# A minibinder against a bacterial peroxiredoxin

## The starting interface

The starting design is a 92-residue minibinder that rests a four-stranded sheet and its first helix against a bacterial thioredoxin-dependent peroxiredoxin.

Target: MAEIALGKKAPTFTAKNAQGESVKLADLVGKEGLVLYFYPRDMTPGCTTEACDFRDNFQRLKKLGYNVIGISKDTTKSHQKFIEKEGLNFDLISDETGEICEKYGVWREKTFMGKKAMGIVRSTFLLDSSLKIKKIYDSVKVKGHVEEIIKDIQELK

Starting binder: NNEIEEGEELVLRAKDDKGREVILYAKRDKGIIEYAVMVIDKRKGTMLFYEGEADNIRQLIEHLRQLRKLNPKARELFKRLIRKLIEKFRNQ

Predicted starting complex, target first:
């Protein structure tokens, strides 16, 4: 099916945003590109920190021409609550079926201290204005991640 | 002994008589506490798996309190787990 690789177009999708509106990937891209990130679950500690880091730096990314979109398997109602609680200034996409997560290869078996579970591997895809993948951040550690993205965008110019 | 040491692994658990269990797995690797929390309900056949990172025990406790709010049916188990963690790393 769709290939995930640098220089290839990202898998397309249509899905519900936090307001329940159907949106397409192509309509989410900013003037220069899109930061598309996948996270395990709304309102958990790491996911809250990551979302708040993006929120706090959204104007920096917007000035660079990049929109920010988060994706998880949570419902639209959960996303709306998460946005309201944390004052997020970017949109979240609901992938309840997991189809988008599977297309992007982020729904995988995770192991920690010998314990296994399926889940979203925290990941970010940096897309250009043509939806081509410029960088893939796999198995993201939240601390410092948003600043790393900004540095990478600046170095691409 | 008031923090998880580099390379140290920690497993704490709490279970009730209704088939529920909450298990914390944690280790410090390269200065960061990496952890997972399993929330198990054997009668319903469900398991939730949360992963995270914390800078220290205080932050880990804060994260467990947040996860407790997301898991109201396991609230008492989270409280017991947090108490065990506080007692284990309390410094006199």
């Amino acid at each position: 099916m769709a290939e995930i690789a640098l220089g290839k177009k990202a898998p397309t999708f249509t899905a519900k945003n936090a307001q329940g509106e159907s949106v397409k990937l192509a309509d989410l891209v900013g003037k220069e590109g899109l930061v598309l990130y996948f996270y395990p679950r709304d309102m958990t500690p790491g996911c809250t920190t990551e979302a708040c880091d993006f929120r706090d730096n959204f104007q920096r990314l917007k000035k660079l021409g990049y929109n920010v979109i988060g994706i998880s398997k949570d419902t639209t109602k959960s996303h709306q609550k998460f946005i309201e609680k944390e004052g997020l200034n970017f949109d979240l996409i609901s992938d309840e079926t997991g189809e988008i997560c599977e297309k992007y290869g982020v729904w995988r078996e995770k192991t920690f201290m010998g314990k296994k579970a399926m889940g979203i591997v925290r990941s970010t895809f940096l897309l250009d204005s043509s939806l081509k993948i410029k960088k893939i951040y796999d198995s993201v550690k939240v601390k410092g991640h948003v600043e790393e993205i900004i540095k990478d965008i600046q170095e691409l110019k | 002994n008031n923090e998880i040491e580099e390379g140290e692994e920690l497993v704490l658990r709490a279970k009730d008589d209704k088939g529920r269990e909450v298990i914390l797995y944690a280790k410090r690797d390269k200065g960061i506490i990496e952890y997972a929390v399993m929330v198990i309900d054997k009668r319903k056949g469900t398991m939730l798996f949360y992963e995270g990172e914390a800078d220290n025990i205080r932050q880990l406790i804060e994260h467990l309190r947040q996860l407790r709010k997301l898991n109201p049916k396991a609230r008492e188990l989270f409280k017991r787990l947090i108490r065990k963690l506080i007692e284990k790393f309390r410094n006199q």

Every structure and change in binding described here is computed, and none is measured.

The binder's sheet meets the target's Phe112, Met113, Lys115 and Ala117, while its glutamates form salt bridges with target Lys110 and Lys141. The binder's fourth strand and first helix lie against the target stretch from Arg41 to Pro45, where a loop leads into a helix. All edits are to the binder, and each variant is built on and compared with the running best, initially the starting design.

## The fourth strand and its surroundings

What does Gly52Glu, in the fourth strand, do?

Prediction: The edit is predicted to be beneficial. Glycine makes no lasting contact, whereas glutamate reaches target Pro45 and hydrogen-bonds to target Thr44 and the backbone of Gly46. Backbone NH groups at the start of a helix suit a carboxylate, which plausibly explains the gain. This variant becomes the running best.

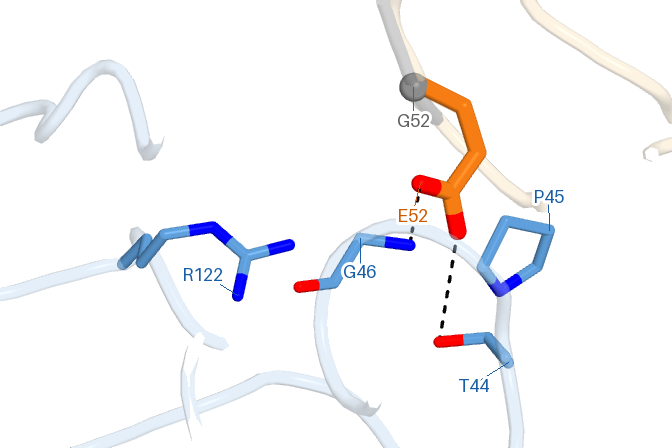
Gly52Glu beside target Thr44, Pro45, Gly46 and Arg122, with the old residue gray, the new one orange and the target's residues blue. Here and below, any dashes link polar atoms that lie close in one sampled model; the discussion ignores those that don't recur across predictions.

How does Tyr35Phe + Met47Phe + Glu52Asp, in the third and fourth strands, fare?

Prediction: Predicted binding is greatly reduced, and the model cannot place the binder reliably. Aspartate may be too short for the hydrogen bonds that binder Glu52 makes. However, binder Met47 had met target Ala117, and binder Tyr35 had grazed target Pro45 and Phe112, so any of the edits could contribute.

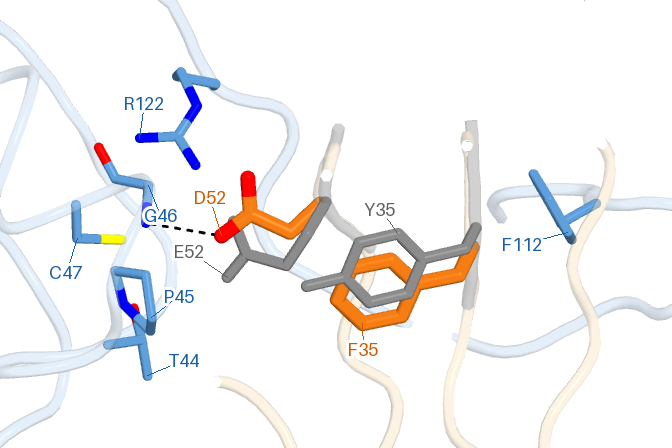
Glu52Asp and Tyr35Phe with target Thr44, Pro45, Gly46 and Phe112.

What follows from Glu62Arg, in the first helix?

Prediction: The edit is predicted to be neutral. Neither side chain holds a contact with the target, which probably explains why reversing the charge matters little. Binder Gln66 gains a hydrogen bond to the backbone of target Met43, without evident benefit, and the edit is not kept.

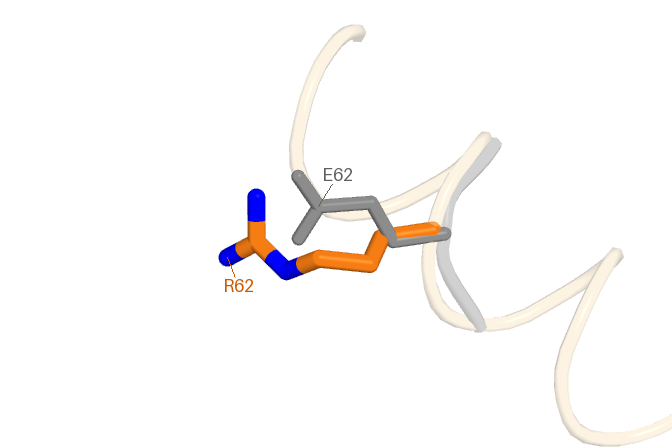
Glu62Arg, with no target residue near enough to be drawn.

## The sheet face and neighboring helix

What is the effect of Leu10Ile + Tyr25His + His63Tyr?

Prediction: This variant is much less likely to bind, by the model. In the second strand, histidine retains target Phe112 and Met113 but loses Lys115. Binder Ile10 loses a marginal contact with target Met113, and binder Glu9 and Lys27 also leave that residue as other sheet contacts form. Helix position 63 still meets target Pro45. The rearranged sheet contacts may be the cost, but no single edit is isolated.

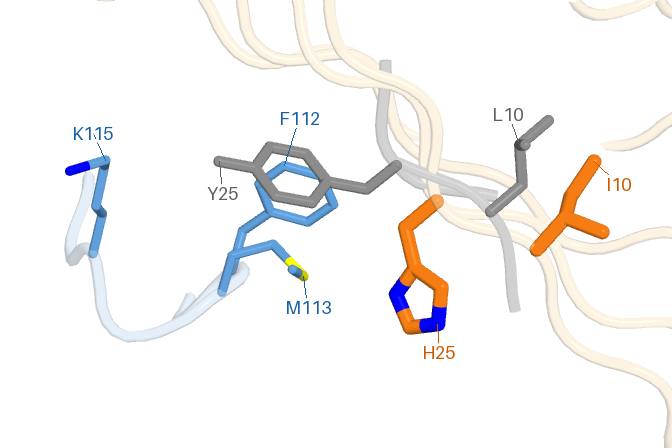
Tyr25His and Leu10Ile with target Phe112, Met113 and Lys115.

How does Lys27Met + Tyr35Asp + Tyr50Ser, spread across the sheet, compare?

Prediction: It is a far poorer predicted binder, with no dependable placement on the target. Binder Tyr50 had lain against target Arg41 and Thr44, a surface serine is probably too small to cover. Aspartate also puts charge near the nonpolar target Pro45 and Phe112, and methionine replaces a lysine that met target Phe112 and Met113. Their effects cannot be separated.

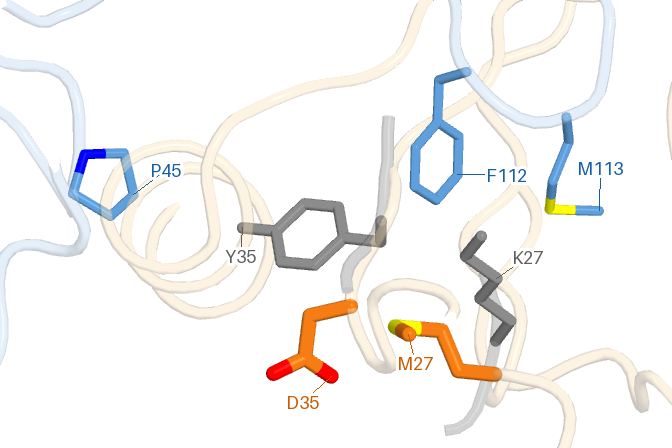
Lys27Met and Tyr35Asp laid onto the earlier design's pose, with target Pro45, Phe112 and Met113.

What happens with the sheet edits Tyr25Ser + Leu48Ser + Glu52Ile?

Prediction: Together they are predicted to impair binding severely. Isoleucine touches target Pro45 and Gly46, but its side chain cannot make the glutamate's hydrogen bonds. Binder Ser25 keeps target Phe112 while giving up Met113 and Lys115, and nearby sheet contacts shift. Position 48 only brushes target Arg41 either way. Lost hydrogen bonding and thinner packing are both plausible causes.

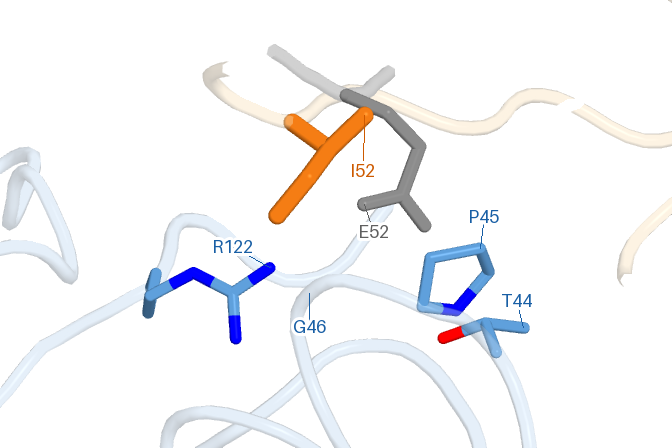
Glu52Ile with target Thr44, Pro45, Gly46 and Arg122.

Where does Ala26Phe + Glu34Asp + His63Trp leave the design?

Prediction: The combination is predicted to be strongly deleterious. In the third strand, binder Glu34 had touched target Phe112 and formed a salt bridge with Lys141, which the shorter aspartate scarcely reaches. Binder Phe26 finds no stable contact, and binder Trp63 meets target Pro45 as histidine did. Binder Tyr25 also loses target Met113 and Lys115, so the salt bridge may be only part of the explanation.

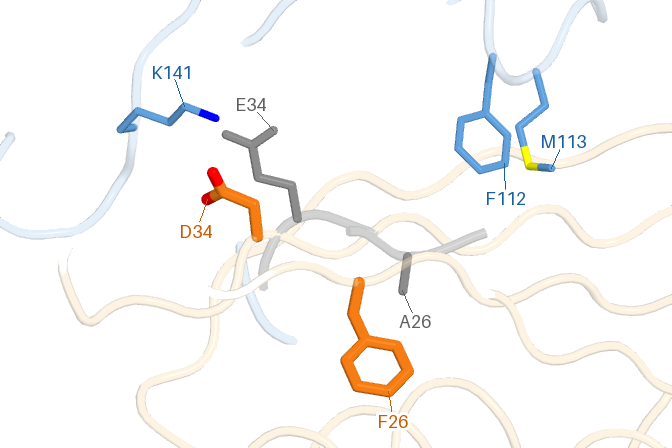
Glu34Asp and Ala26Phe with target Phe112, Met113 and Lys141.

What comes of Tyr25Leu + Met38Phe + Gln66Met?

Prediction: This variant is a better predicted binder. Each position keeps its partners: Leu25 meets target Phe112, Met113 and Lys115, Phe38 in the third strand meets target Lys115, and Met66 in the helix meets target Pro45. Binder Phe49 also gains contact with target Lys110. Nonpolar side chains may fit these surfaces better, including lysine's hydrocarbon stem, though no edit can be credited alone. All three join Glu52 in the running best.

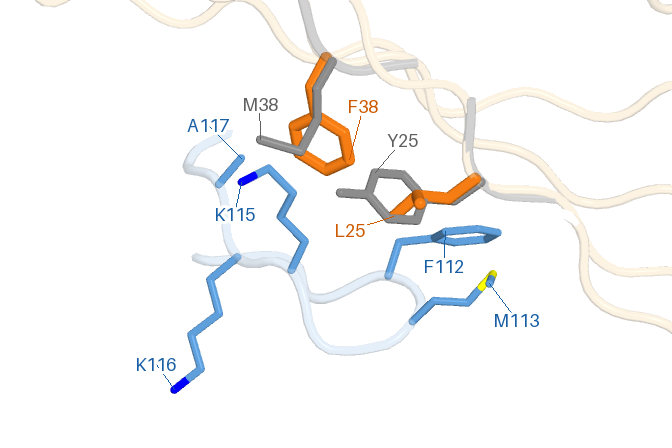
Tyr25Leu and Met38Phe with target Phe112, Met113, Lys115 and Ala117.

How does the design respond to Val11Arg + Lys27Tyr + Phe49Val?

Prediction: Predicted binding is reduced. In the first strand, Arg11 meets target Met113 more fully than valine did, while binder Tyr27 keeps the lysine's partners. In the fourth strand, Val49 loses the phenylalanine's contacts with target Lys110 and Ala117 and its backbone hydrogen bond to target Arg41. Binder Glu52 also loses its bond to target Thr44, suggesting that the ring helps seat the whole strand.

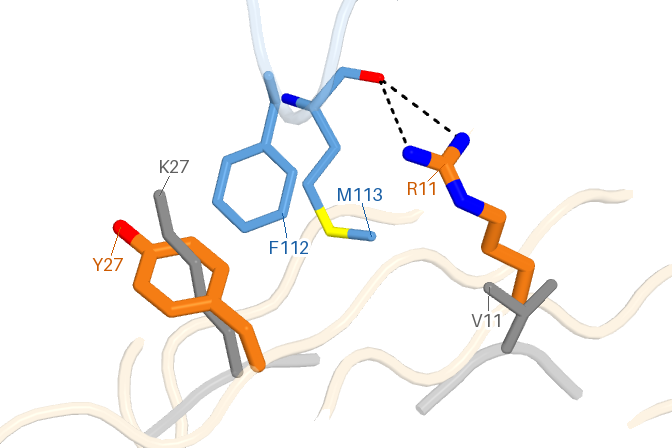
Lys27Tyr and Val11Arg with target Phe112 and Met113.

## Around the fourth strand and first helix

What does Glu52Ser + Glu53Gln + Leu67Arg do?

Prediction: By the model, this variant is far less likely to bind. Serine stays beside target Pro45 without the glutamate's hydrogen bonds, and glutamine forfeits the salt bridge to target Lys141. Arginine trades leucine's contact with target Thr44 for one with Arg41 and hydrogen bonds to the backbone of target Asp42 and Met43. These apparently fail to offset the losses, which include binder Phe49's packing.

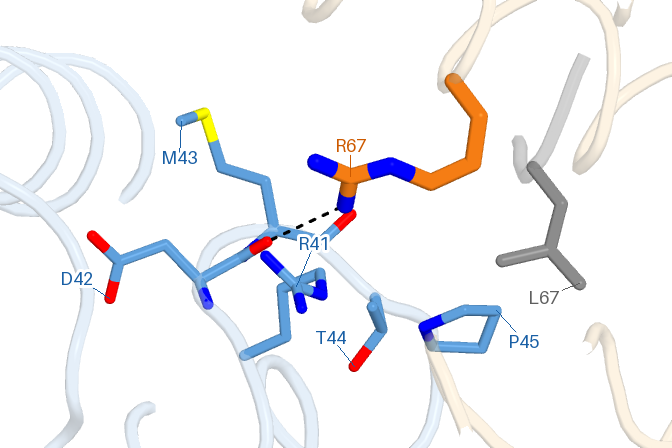
Leu67Arg with target Arg41, Asp42, Met43, Thr44 and Pro45.

How does Met47Val + Glu52Gln + Leu70Met fare?

Prediction: Predicted binding is sharply reduced. Glutamine preserves the glutamate's hydrogen bonds, binder Met70 still meets target Met43 and Thr44, and only binder Val47 loses its partner, target Ala117. The contacts do not readily explain so large a drop. The negative charge at position 52 may matter, as may methionine's reach at position 47.

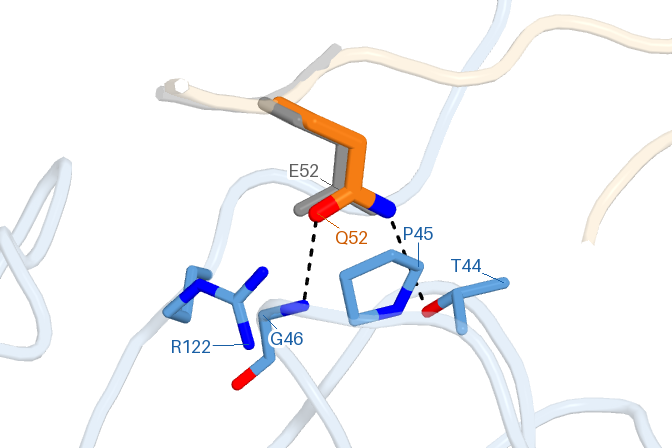
Glu52Gln with target Thr44, Pro45, Gly46 and Arg122.

What is the result of Leu25Arg + Ala36Arg + Phe49Tyr?

Prediction: These edits are predicted to be highly deleterious. Binder Arg25 loses target Met113 and brings positive charge close to target Lys115, while binder Arg36 puts a long, charged side chain where alanine met target Phe112. Tyrosine adds a hydrogen bond to the backbone of target Met118 but loses Lys110. Repulsion and crowding are reasonable suspects, since binder Phe38 and Met47 also lose contacts.

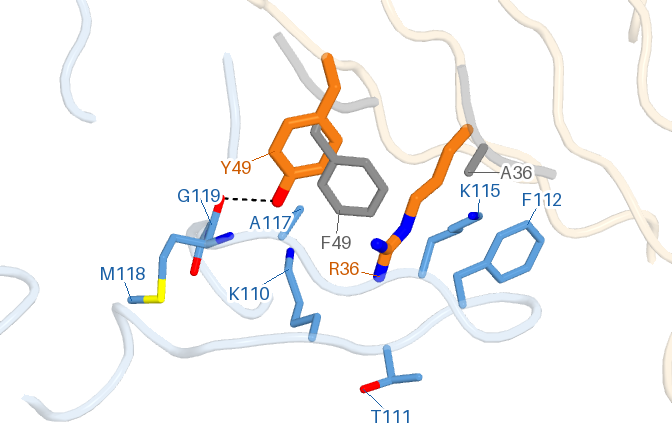
Phe49Tyr and Ala36Arg with target Lys110, Phe112, Ala117 and Met118.

What happens with Glu34Asp + Ala36Leu + Tyr50Ser?

Prediction: This is a much poorer predicted binder, and its position on the target is uncertain. The edits shorten a salt-bridge partner of target Lys141, add bulk against target Phe112 and remove the ring beside target Arg41 and Thr44. Both variants containing Tyr50Ser lack a reliable placement, which implicates that edit without isolating it.

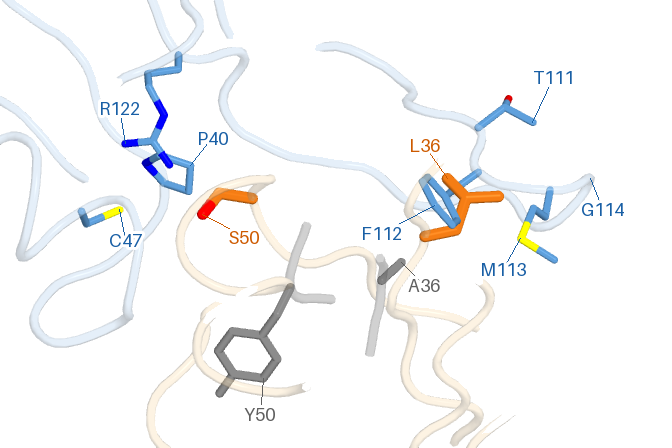
Tyr50Ser and Ala36Leu laid onto the earlier design's pose, with target Pro40, Phe112, Met113 and Arg122.

How does Leu67Phe, in the first helix, compare?

Prediction: Predicted binding is essentially unchanged. Phenylalanine keeps target Thr44 and adds Pro45, but binder Leu70 loses its own contact with target Thr44. Gain and loss may cancel, and the running best keeps leucine.

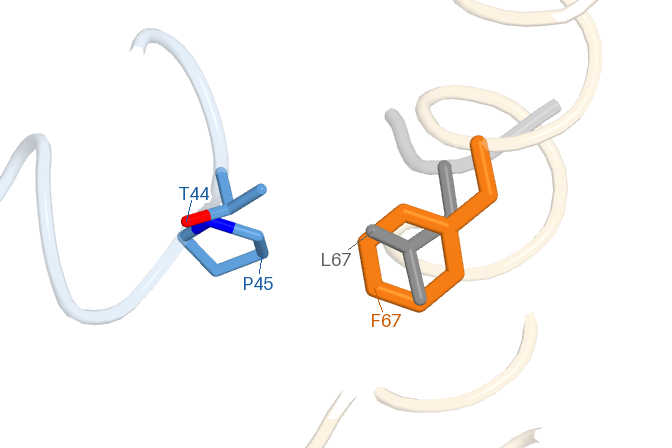
Leu67Phe with target Thr44 and Pro45.

## The strands beside target Met113

What follows from Val11Arg + Lys27Tyr + Glu87Lys?

Prediction: The set is predicted to be neutral and is not carried forward. Binder Arg11 touches target Met113 and hydrogen-bonds to its backbone, while binder Tyr27 keeps that residue but loses target Phe112. Position 87, in the second helix, has no lasting contact before or after. Because the first two edits are tolerated here, Phe49Val is the likely cause of the earlier decline in their company.

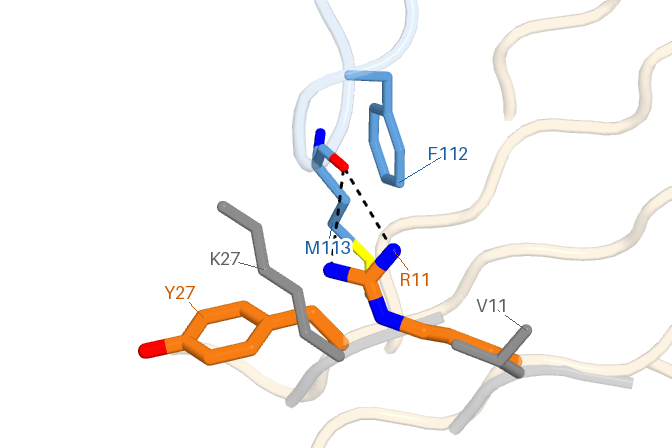
Lys27Tyr and Val11Arg beside target Phe112 and Met113.

What does Lys27Tyr do alone?

Prediction: The variant is about as likely to bind as the running best, by the model. Tyrosine lies against target Phe112 and Met113 just as lysine does, suggesting that either a ring or a hydrocarbon stem serves here. Lysine stays.

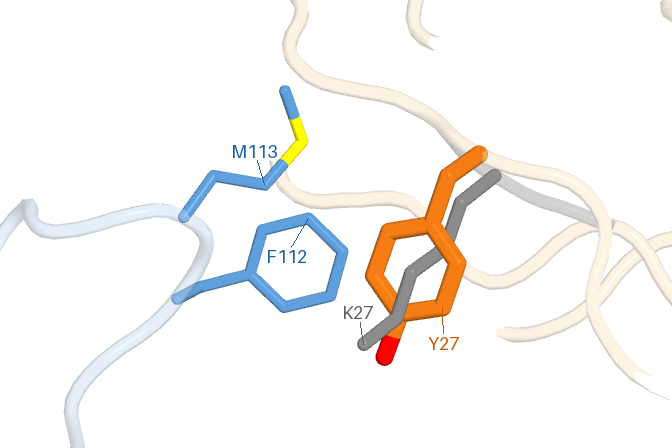
Lys27Tyr with target Phe112 and Met113.

## The whole interface

The best design overall carries Tyr25Leu + Met38Phe + Gly52Glu + Gln66Met. It is a better predicted binder than the start, and its interface is modelled with confidence.

Final binder: NNEIEEGEELVLRAKDDKGREVILLAKRDKGIIEYAVFVIDKRKGTMLFYEEEADNIRQLIEHLRMLRKLNPKARELFKRLIRKLIEKFRNQ

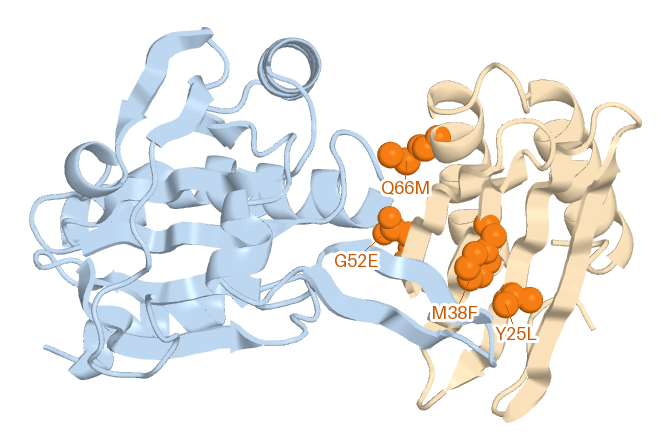
The final complex, with the target pale blue, the binder pale orange and the side chains that differ from the start as orange spheres.

The predictions favor glutamate at binder position 52, hydrogen-bonding to target Thr44 and the backbone of Gly46. This is the only gain traced to a single edit. Variants with aspartate, isoleucine, serine or glutamine there are all much poorer predicted binders, though each carries other edits.

They also favor nonpolar coverage: binder Leu25 and Phe38 over the target patch of Phe112, Met113 and Lys115, a small Ala36 beside them, and binder Met66, Leu67 and Leu70, together with His63, along target Met43 to Pro45. In the fourth strand, the binder's long Met47 and aromatic Phe49 and Tyr50 appear worth keeping, as does the neighboring strand's Tyr35. Binder Glu34 and Glu53 complement target Lys141, and binder Glu51 complements target Lys110.

Binder positions 11, 27, 62, 67 and 87 accept certain substitutions without predicted gain. Largely on the evidence of combined edits, the predictions argue against shrinking the fourth strand's aromatic residues, shortening or neutralizing the interface glutamates, and placing bulky positive side chains at binder positions 25 and 36, opposite target Phe112 and Lys115.